How does a small helical protein hold on to a surface that is partly greasy and partly polar? The site on this target, profilin from Coemansia, mixes aromatic and aliphatic side chains with amides, hydroxyls, a histidine and a lysine. A binder has to cover the nonpolar parts without stranding polar groups away from both water and a partner.

Target sequence: MSGWDQYVQQIASMGGVEKVAIVGEYHDASTNAVQKSVWAKNSGFKDDAASTKCLLDLLDFQNNIPTFQASGIYPEPNVKFMFVRPDENYIVGKKNQDTLYVVSFKQGVFVVIHNSEGVAGNILNTVNKLADHIRTSYGA

Starting binder, 63 residues forming two helices joined by a loop: NSSSLSESEREELERELDELFDRFFDIFREAIRNPGGPPSPADSEALEAFFTEYFAILRLLNQ

The predicted pose of the binder on its target:
């Protein structure tokens, strides 16, 4: 948790970024099961069970593109972002002045929401280059 | 008085970015390669230094 907390703090320091989470999978050797969890988030995302479930569901976003196109993306309960576009490793959503990115780094995703003060290309590029490096460092 | 990057300036910044990631490679590798559970705490001083340089480079690349 503490190592990923610093990633969240740094991403959240970019202008206009309001909410950041990192959601991932890990193999629990004691139970021999793969577990999903929120590895880190800032205070922009709530801690309750419903909010946590919304974040966990984004981990599998690549298998849910048709649903997002039809029904939107819900990073939080009852908060709908309109699906804008997919890419190889991320999706983009829009809601009024806010922008959502869900960016894969293989073992997990960055979830980032910024307001209109955020420079969309800069924020996405910054998060996606970081995710690309994490994938390479894992030893693909 | 806005400035734009020349081709050679952009190439130099991209090289600096690659070198930055190489210099901090072990921190990112260790953050991911612990399959037994959540990532171990990273060296917070090293991560702060990395992000300071990373944001400085990205600010220039994105102007």
């Amino acid at each position: 948790m503490s190592g990923w907390d610093q990633y969240v703090q740094q991403i959240a320091s970019m202008g206009g970024v309001e909410k950041v989470a990192i959601v991932g999978e890990y193999h629990d050797a004691s139970t021999n099961a793969v577990q999903k969890s929120v590895w880190a988030k800032n205070s922009g995302f709530k801690d309750d069970a419903a909010s946590t479930k919304c974040l966990l569901d984004l981990l599998d976003f690549q298998n849910n593109i048709p649903t997002f196109q039809a029904s939107g993306i819900y990073p939080e309960p009852n908060v709908k972002f309109m699906f804008v576009r997919p890419d190889e490793n991320y999706i983009v959503g829009k809601k009024n002045q806010d922008t959502l990115y869900v960016v894969s780094f293989k073992q997990g995703v960055f979830v980032v929401i910024h307001n209109s003060e955020g420079v969309a290309g800069n924020i996405l590029n910054t998060v996606n280059k970081l995710a690309d490096h994490i994938r390479t460092s894992y030893g693909a | 008085n806005s400035s734009s990057l020349s081709e050679s300036e952009r190439e130099e910044l991209e090289r600096e970015l690659d070198e930055l990631f190489d210099r901090f490679f072990d921190i990112f590798r260790e953050a991911i390669r612990n399959p037994g559970g959540p990532p171990s705490p990273a060296d917070s001083e090293a991560l702060e230094a990395f992000f300071t340089e990373y944001f400085a480079i990205l600010r220039l690349l994105n102007q």

All structures and binding effects here come from computation, not from measurement. Each candidate is made from, and compared with, the best design so far, called the working design. Swaps are always in the binder.

## Candidate 1

Q: Binder F25, in helix 1, lies against target S137, while F51, in helix 2, rests on target Y7, Q10 and L130. What follows from F25L with F51D?

A: The modelled interface deteriorates, and no reliable pose emerges. Burying a carboxylate where a ring covered tyrosine and leucine is probably costly, though the two swaps cannot be separated.

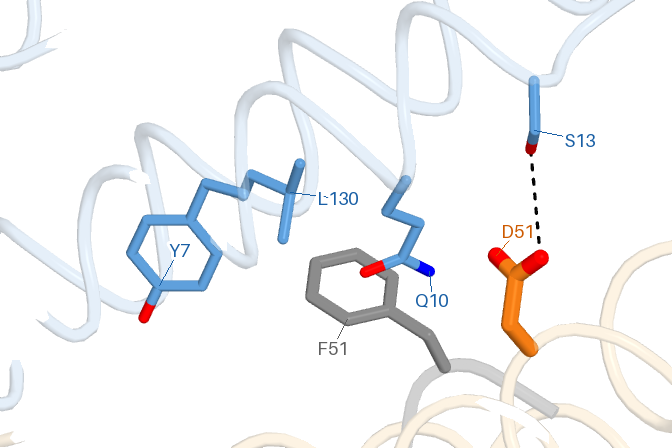
F51D near target Y7, Q10, S13 and L130, with the old side chain gray, the new one orange and target residues blue. Dashes in these pictures mark polar contacts in a single prediction; the description keeps to bonds found in a majority of the models.

## Candidate 2

Q: Binder F25 touches target S137, which R29, a turn further along, only grazes. How do F25D and R29E fare?

A: They are predicted to strengthen binding greatly, and both enter the working design. D25 hydrogen-bonds to target H133, and E29 settles against target Y138. Elsewhere, binder P39 reaches target G3, and binder N62 adds hydrogen bonds to target T126 and the N122 backbone. This polar edge seems to suit acidic side chains, although neither swap can claim the gain alone.

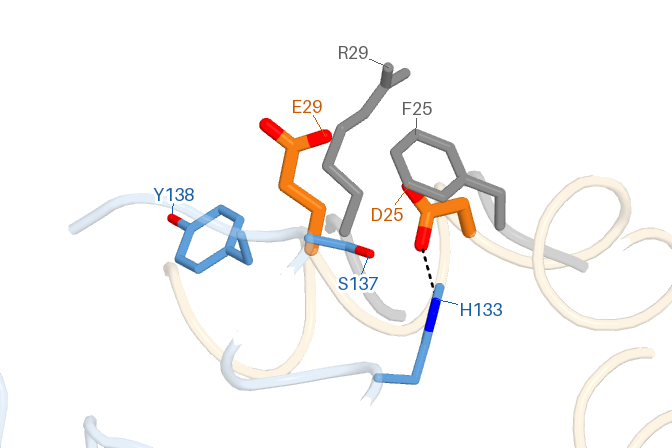
F25D and R29E with target H133, S137 and Y138.

## Candidate 3

Q: Binder A31, late in helix 1, sits against target W4 and hydrogen-bonds to it through the backbone. What does A31F do?

A: It is predicted to impair binding severely, leaving no dependable pose. A methyl group lets the helix approach the tryptophan closely, and a phenyl ring probably does not fit.

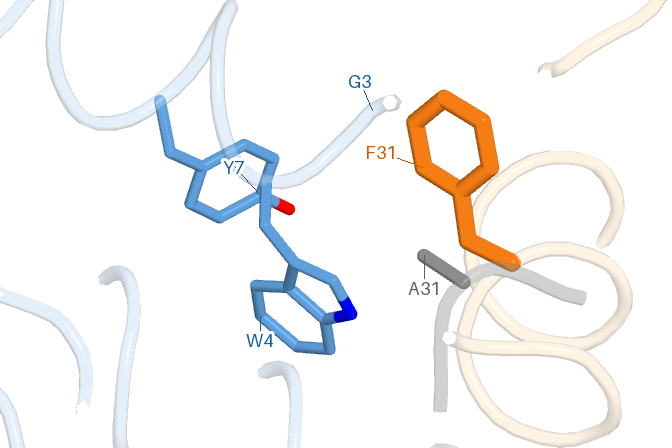
A31F with target G3, W4 and Y7.

## Candidate 4

Q: Binder A31 adjoins target W4, and Y54, in helix 2, lies on target T126 and L130 with hydrogen bonding to the backbone there. What about A31V with Y54F?

A: This candidate is far inferior by the score. V31 keeps the backbone bond but packs against target G3. F54 retains its packing and adds target K129, yet has no hydroxyl to bond with. Binder D25 also loses its bond to target H133. Crowding, the missing hydroxyl or both could be responsible.

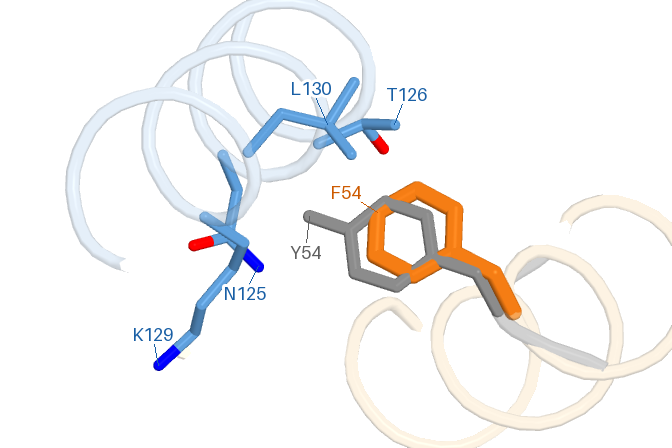
Y54F with target N125, T126, K129 and L130.

## Candidate 5

Q: Binder F21, in helix 1, covers target L130 and H133, while loop residue P38 brushes target M1 and S2. What comes of F21E with P38L?

A: The modelled interface deteriorates sharply, with no convincing pose. Placing a charge over the leucine is the likelier cause, but removing proline may also alter the loop.

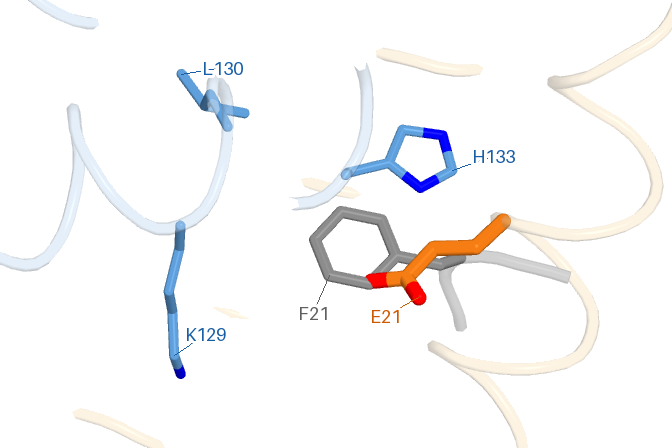
F21E with target K129, L130 and H133.

## Candidate 6

Q: Binder F55, in helix 2, spans target Q10, M14 and T126. How does F55M, another nonpolar side chain, compare?

A: The swap is predicted to weaken binding. M55 keeps Q10 and T126 but misses M14, and binder F28 slips off target H133. A broad ring apparently covers this patch better than a narrow, flexible chain.

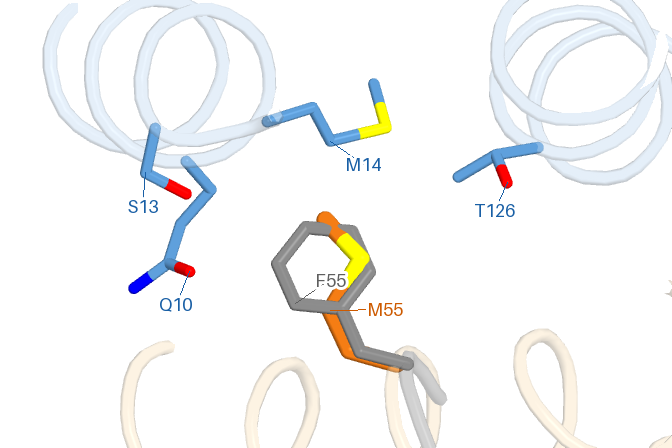
F55M with target Q10, S13, M14 and T126.

## Candidate 7

Q: Binder L58, further along helix 2, contacts target T126. What happens with L58M?

A: The modelled interface improves, and the working design takes up the swap. M58 lies across target N125, T126 and K129, and binder L17 now meets K129 too. Methionine's longer, unbranched chain probably reaches surface that leucine cannot, including the hydrocarbon stem of the lysine.

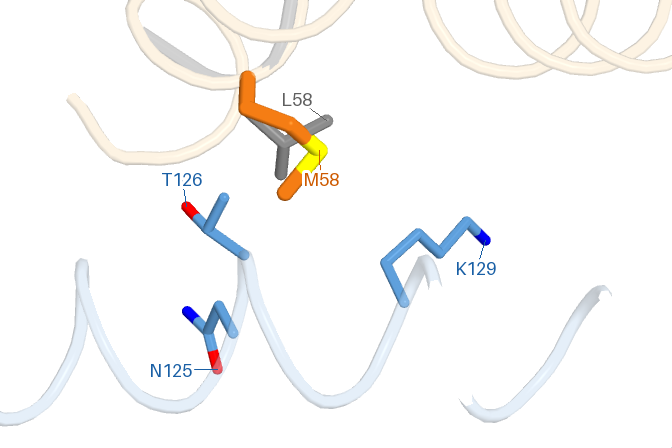
L58M with target N125, T126 and K129.

## Candidate 8

Q: Binder A31 still adjoins target W4, and Y54 still bonds to the target backbone around T126 and L130. How do A31V and Y54F behave with M58 present?

A: The pair is inferior by the score, though less drastically than before. V31 touches target G3 and W4, and F54 packs without hydrogen bonding. Again, binder D25, F28 and I32 lose target H133, L130 and Q107, respectively, which suggests a disturbance spreading along helix 1.

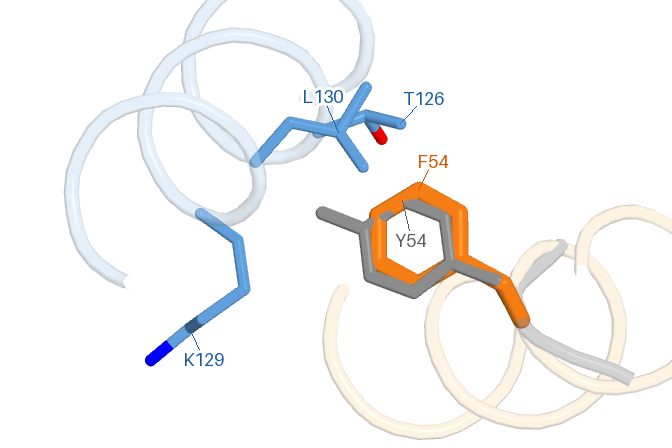
Y54F with target T126, K129 and L130.

## Candidate 9

Q: Binder F21 rests on target L130 and H133, and L47, in helix 2, on target Q6 and Y7. What is the effect of F21E with L47Y?

A: Binding is predicted to weaken greatly, and the pose becomes uncertain. F21E has now done this with two different partners, which casts suspicion on it and leaves L47Y hard to judge.

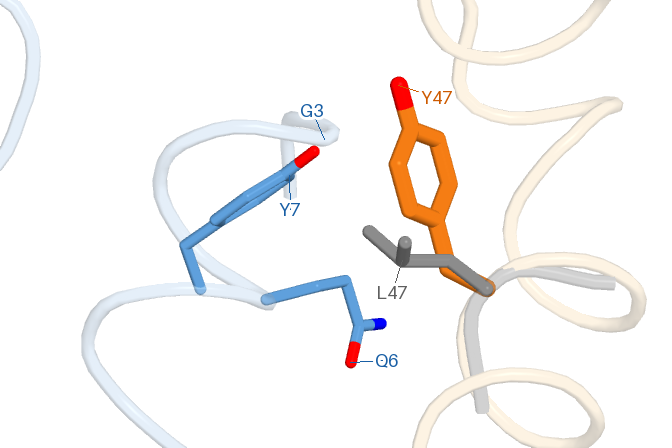
L47Y with target G3, Q6 and Y7.

## Candidate 10

Q: Binder F21 covers target L130 and H133, while loop residue P35 leans on target W39. Where do F21N and P35A lead?

A: The result is much inferior by the score, without a trustworthy pose. Asparagine is neutral, so the common problem at position 21 may be loss of the nonpolar ring more than charge. Losing the proline could also contribute.

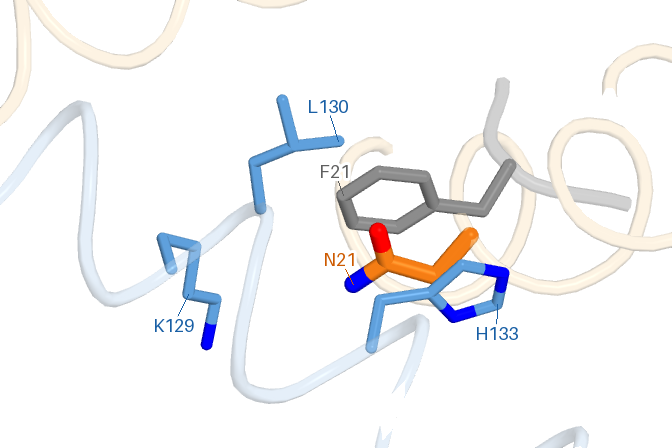
F21N laid onto the working design's pose, with target K129, L130 and H133.

## Candidate 11

Q: Binder A31 touches target W4, and its neighbor I32 nestles among target W4, F105, Q107 and I134. What do A31L and I32M bring?

A: Together they are predicted to impair binding. L31 spreads over target G3, W4 and Y7, while M32 gains target W39 but gives up I134. Binder D25 loses a hydrogen bond to target Y138. The added bulk may displace the helix, so touching more residues need not mean fitting better.

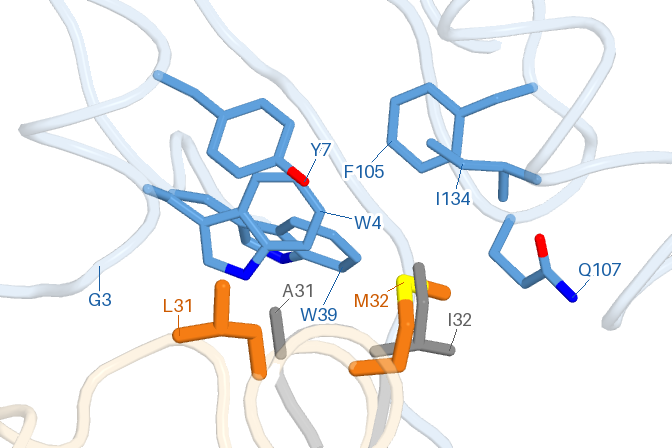
I32M and A31L with target G3, W4, Y7, W39, F105, Q107 and I134.

## Candidate 12

Q: Binder E48, in helix 2, makes only glancing contact with target Q6 and Q10. Does E48Q matter?

A: The modelled interface is essentially unchanged, and the working design keeps E48. Q48 does hydrogen-bond to target Q10, but such a peripheral bond probably just replaces one with water.

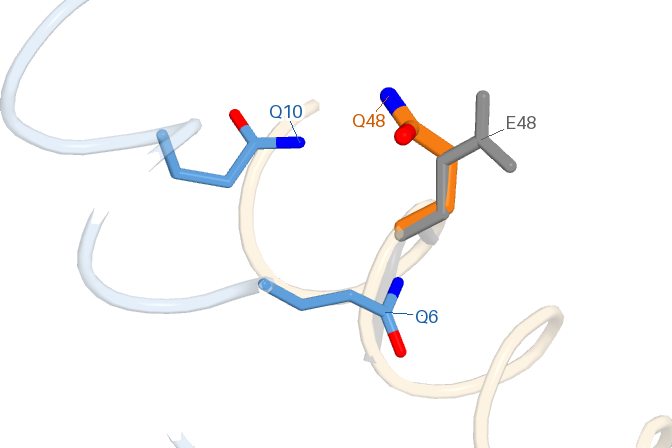
E48Q with target Q6 and Q10.

## Candidate 13

Q: Binder G37, in the loop, skims target M1, S2 and G3, as E48 does target Q6 and Q10. What if G37R accompanies E48Q?

A: This candidate is superior by the score, and both swaps are carried forward. R37 makes a backbone-to-backbone hydrogen bond with target G3, while Q48 hardly engages. Since E48Q alone made little difference, G37R is the likely contributor. Replacing flexible glycine may steady the loop; the contacts reveal no role for arginine's charge.

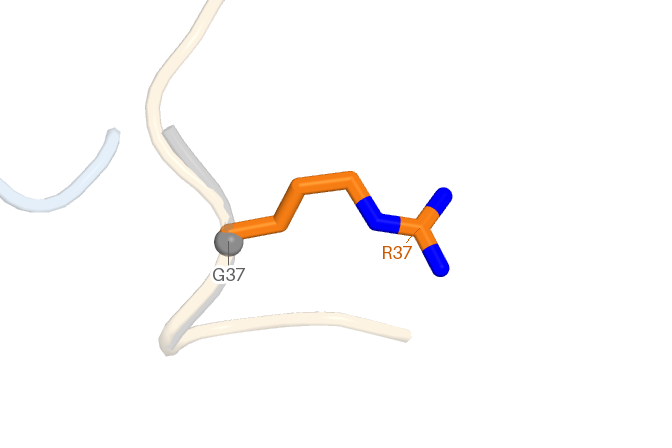
Close-up of G37R, with no target residue near enough to be drawn.

## Candidate 14

Q: Binder A31 sits against target W4, whereas A49, in helix 2, has no lasting target contact. How does A31V do alongside A49E?

A: The modelled interface deteriorates badly. V31 contacts target G3 and W4, and E49 stays clear of the target. Binder R37 loses its bond to G3, and binder P35 leaves target Y26. Valine probably pushes the nearby loop out of place, though an indirect effect of E49 remains possible.

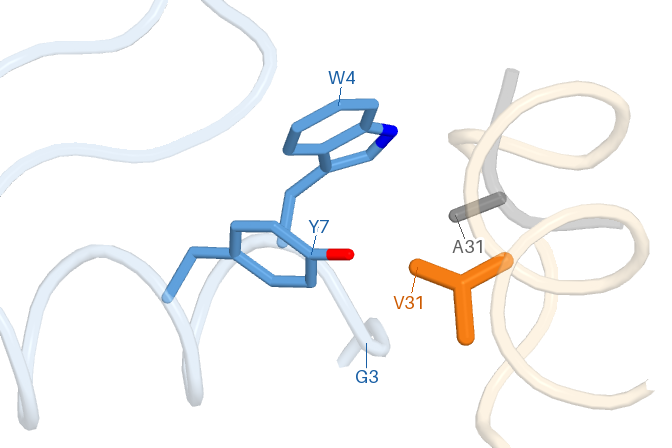
A31V with target G3, W4 and Y7.

## Candidate 15

Q: Binder A31 meets target W4, and I32 now contacts target W4, Q107, I134 and Y138. What results from A31V with I32V?

A: A large weakening of binding is predicted. V31 again touches target G3, and the shorter V32 no longer reaches Q107. The hydrogen bonds from binder R37 to G3 and from D25 to target H133 disappear. Every candidate that enlarges A31 has lost ground, so I32V's share is unclear.

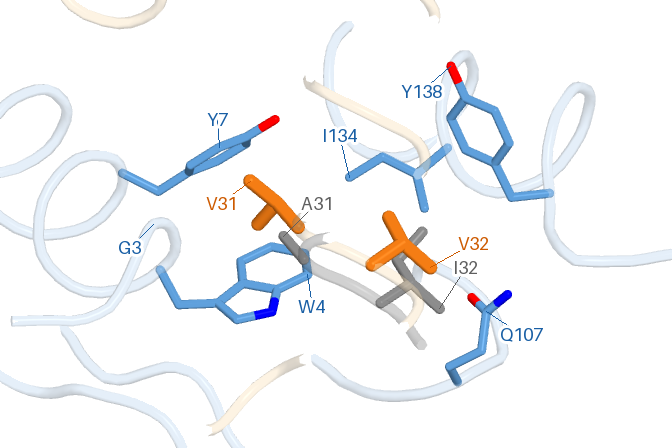
I32V and A31V with target G3, W4, Y7, Q107, I134 and Y138.

## Candidate 16

Q: In helix 1, binder E16 has no persistent target contact, while F28 touches target Y7, L130, H133 and Y138. What do E16M and F28L change?

A: Predicted binding stays about level, and neither swap is adopted. M16 remains off the interface, and L28 keeps only Y7 and Y138. Some packing is lost elsewhere, while binder P35 gains a backbone bond to target G3. That might compensate, but the contacts do not clearly explain the tolerance.

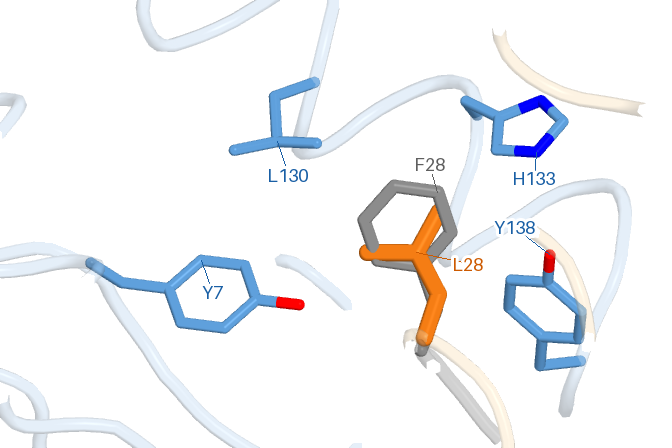
F28L with target Y7, L130, H133 and Y138.

## Candidate 17

Q: Binder P39, in the loop, rests on target G3. What follows from P39L?

A: The swap is predicted to impair binding heavily. L39 touches target S2 and G3 and forms a backbone bond with M1. However, binder R37 loses its bond to G3, and binder F28 leaves target L130 and H133. Proline's rigidity probably holds the loop in a shape that supports those contacts.

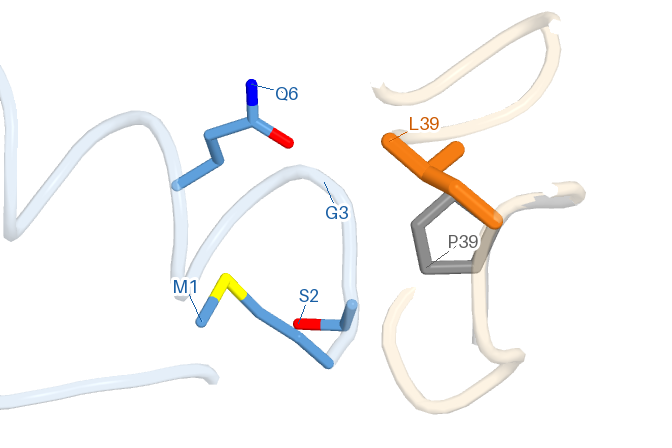
P39L with target M1, S2, G3 and Q6.

## What the target asks of a binder

The best design overall is candidate 13, carrying F25D, R29E, G37R, E48Q and L58M. It is far superior to the start by the score, and its interface is modelled with confidence.

Final sequence: NSSSLSESEREELERELDELFDRFDDIFEEAIRNPGRPPSPADSEALQAFFTEYFAIMRLLNQ

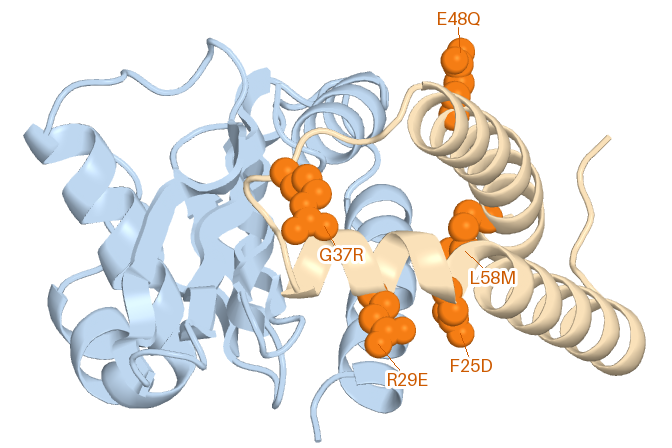
The whole final complex, with the target pale blue, the binder pale orange and side chains that differ from the start as orange spheres.

The predictions favor a nonpolar center, with binder F21 and F51 over target L130, F55 reaching target M14, and I32 between target W4 and I134. Binder F28 belongs to this center, although leucine is tolerated there alongside E16M. Y54 offers both packing and bonding to the target backbone, and position 58 prefers methionine to leucine.

At the edges, they favor the acidic pair D25 and E29 beside target H133 and Y138. Binder E14's salt bridge to target K129 and N62's hydrogen bonds around target N122 are present in the final model, though never tested by a swap. Near the target's N-terminus, the preference is for a small alanine at 31, arginine over glycine at 37 and proline at 39.

The predictions argue against added bulk at 31, loss of the ring at 55 and loosening the loop at 39. Less certainly, since those swaps came in pairs, they disfavor polar side chains at 21 or 51 and removal of the hydroxyl at 54.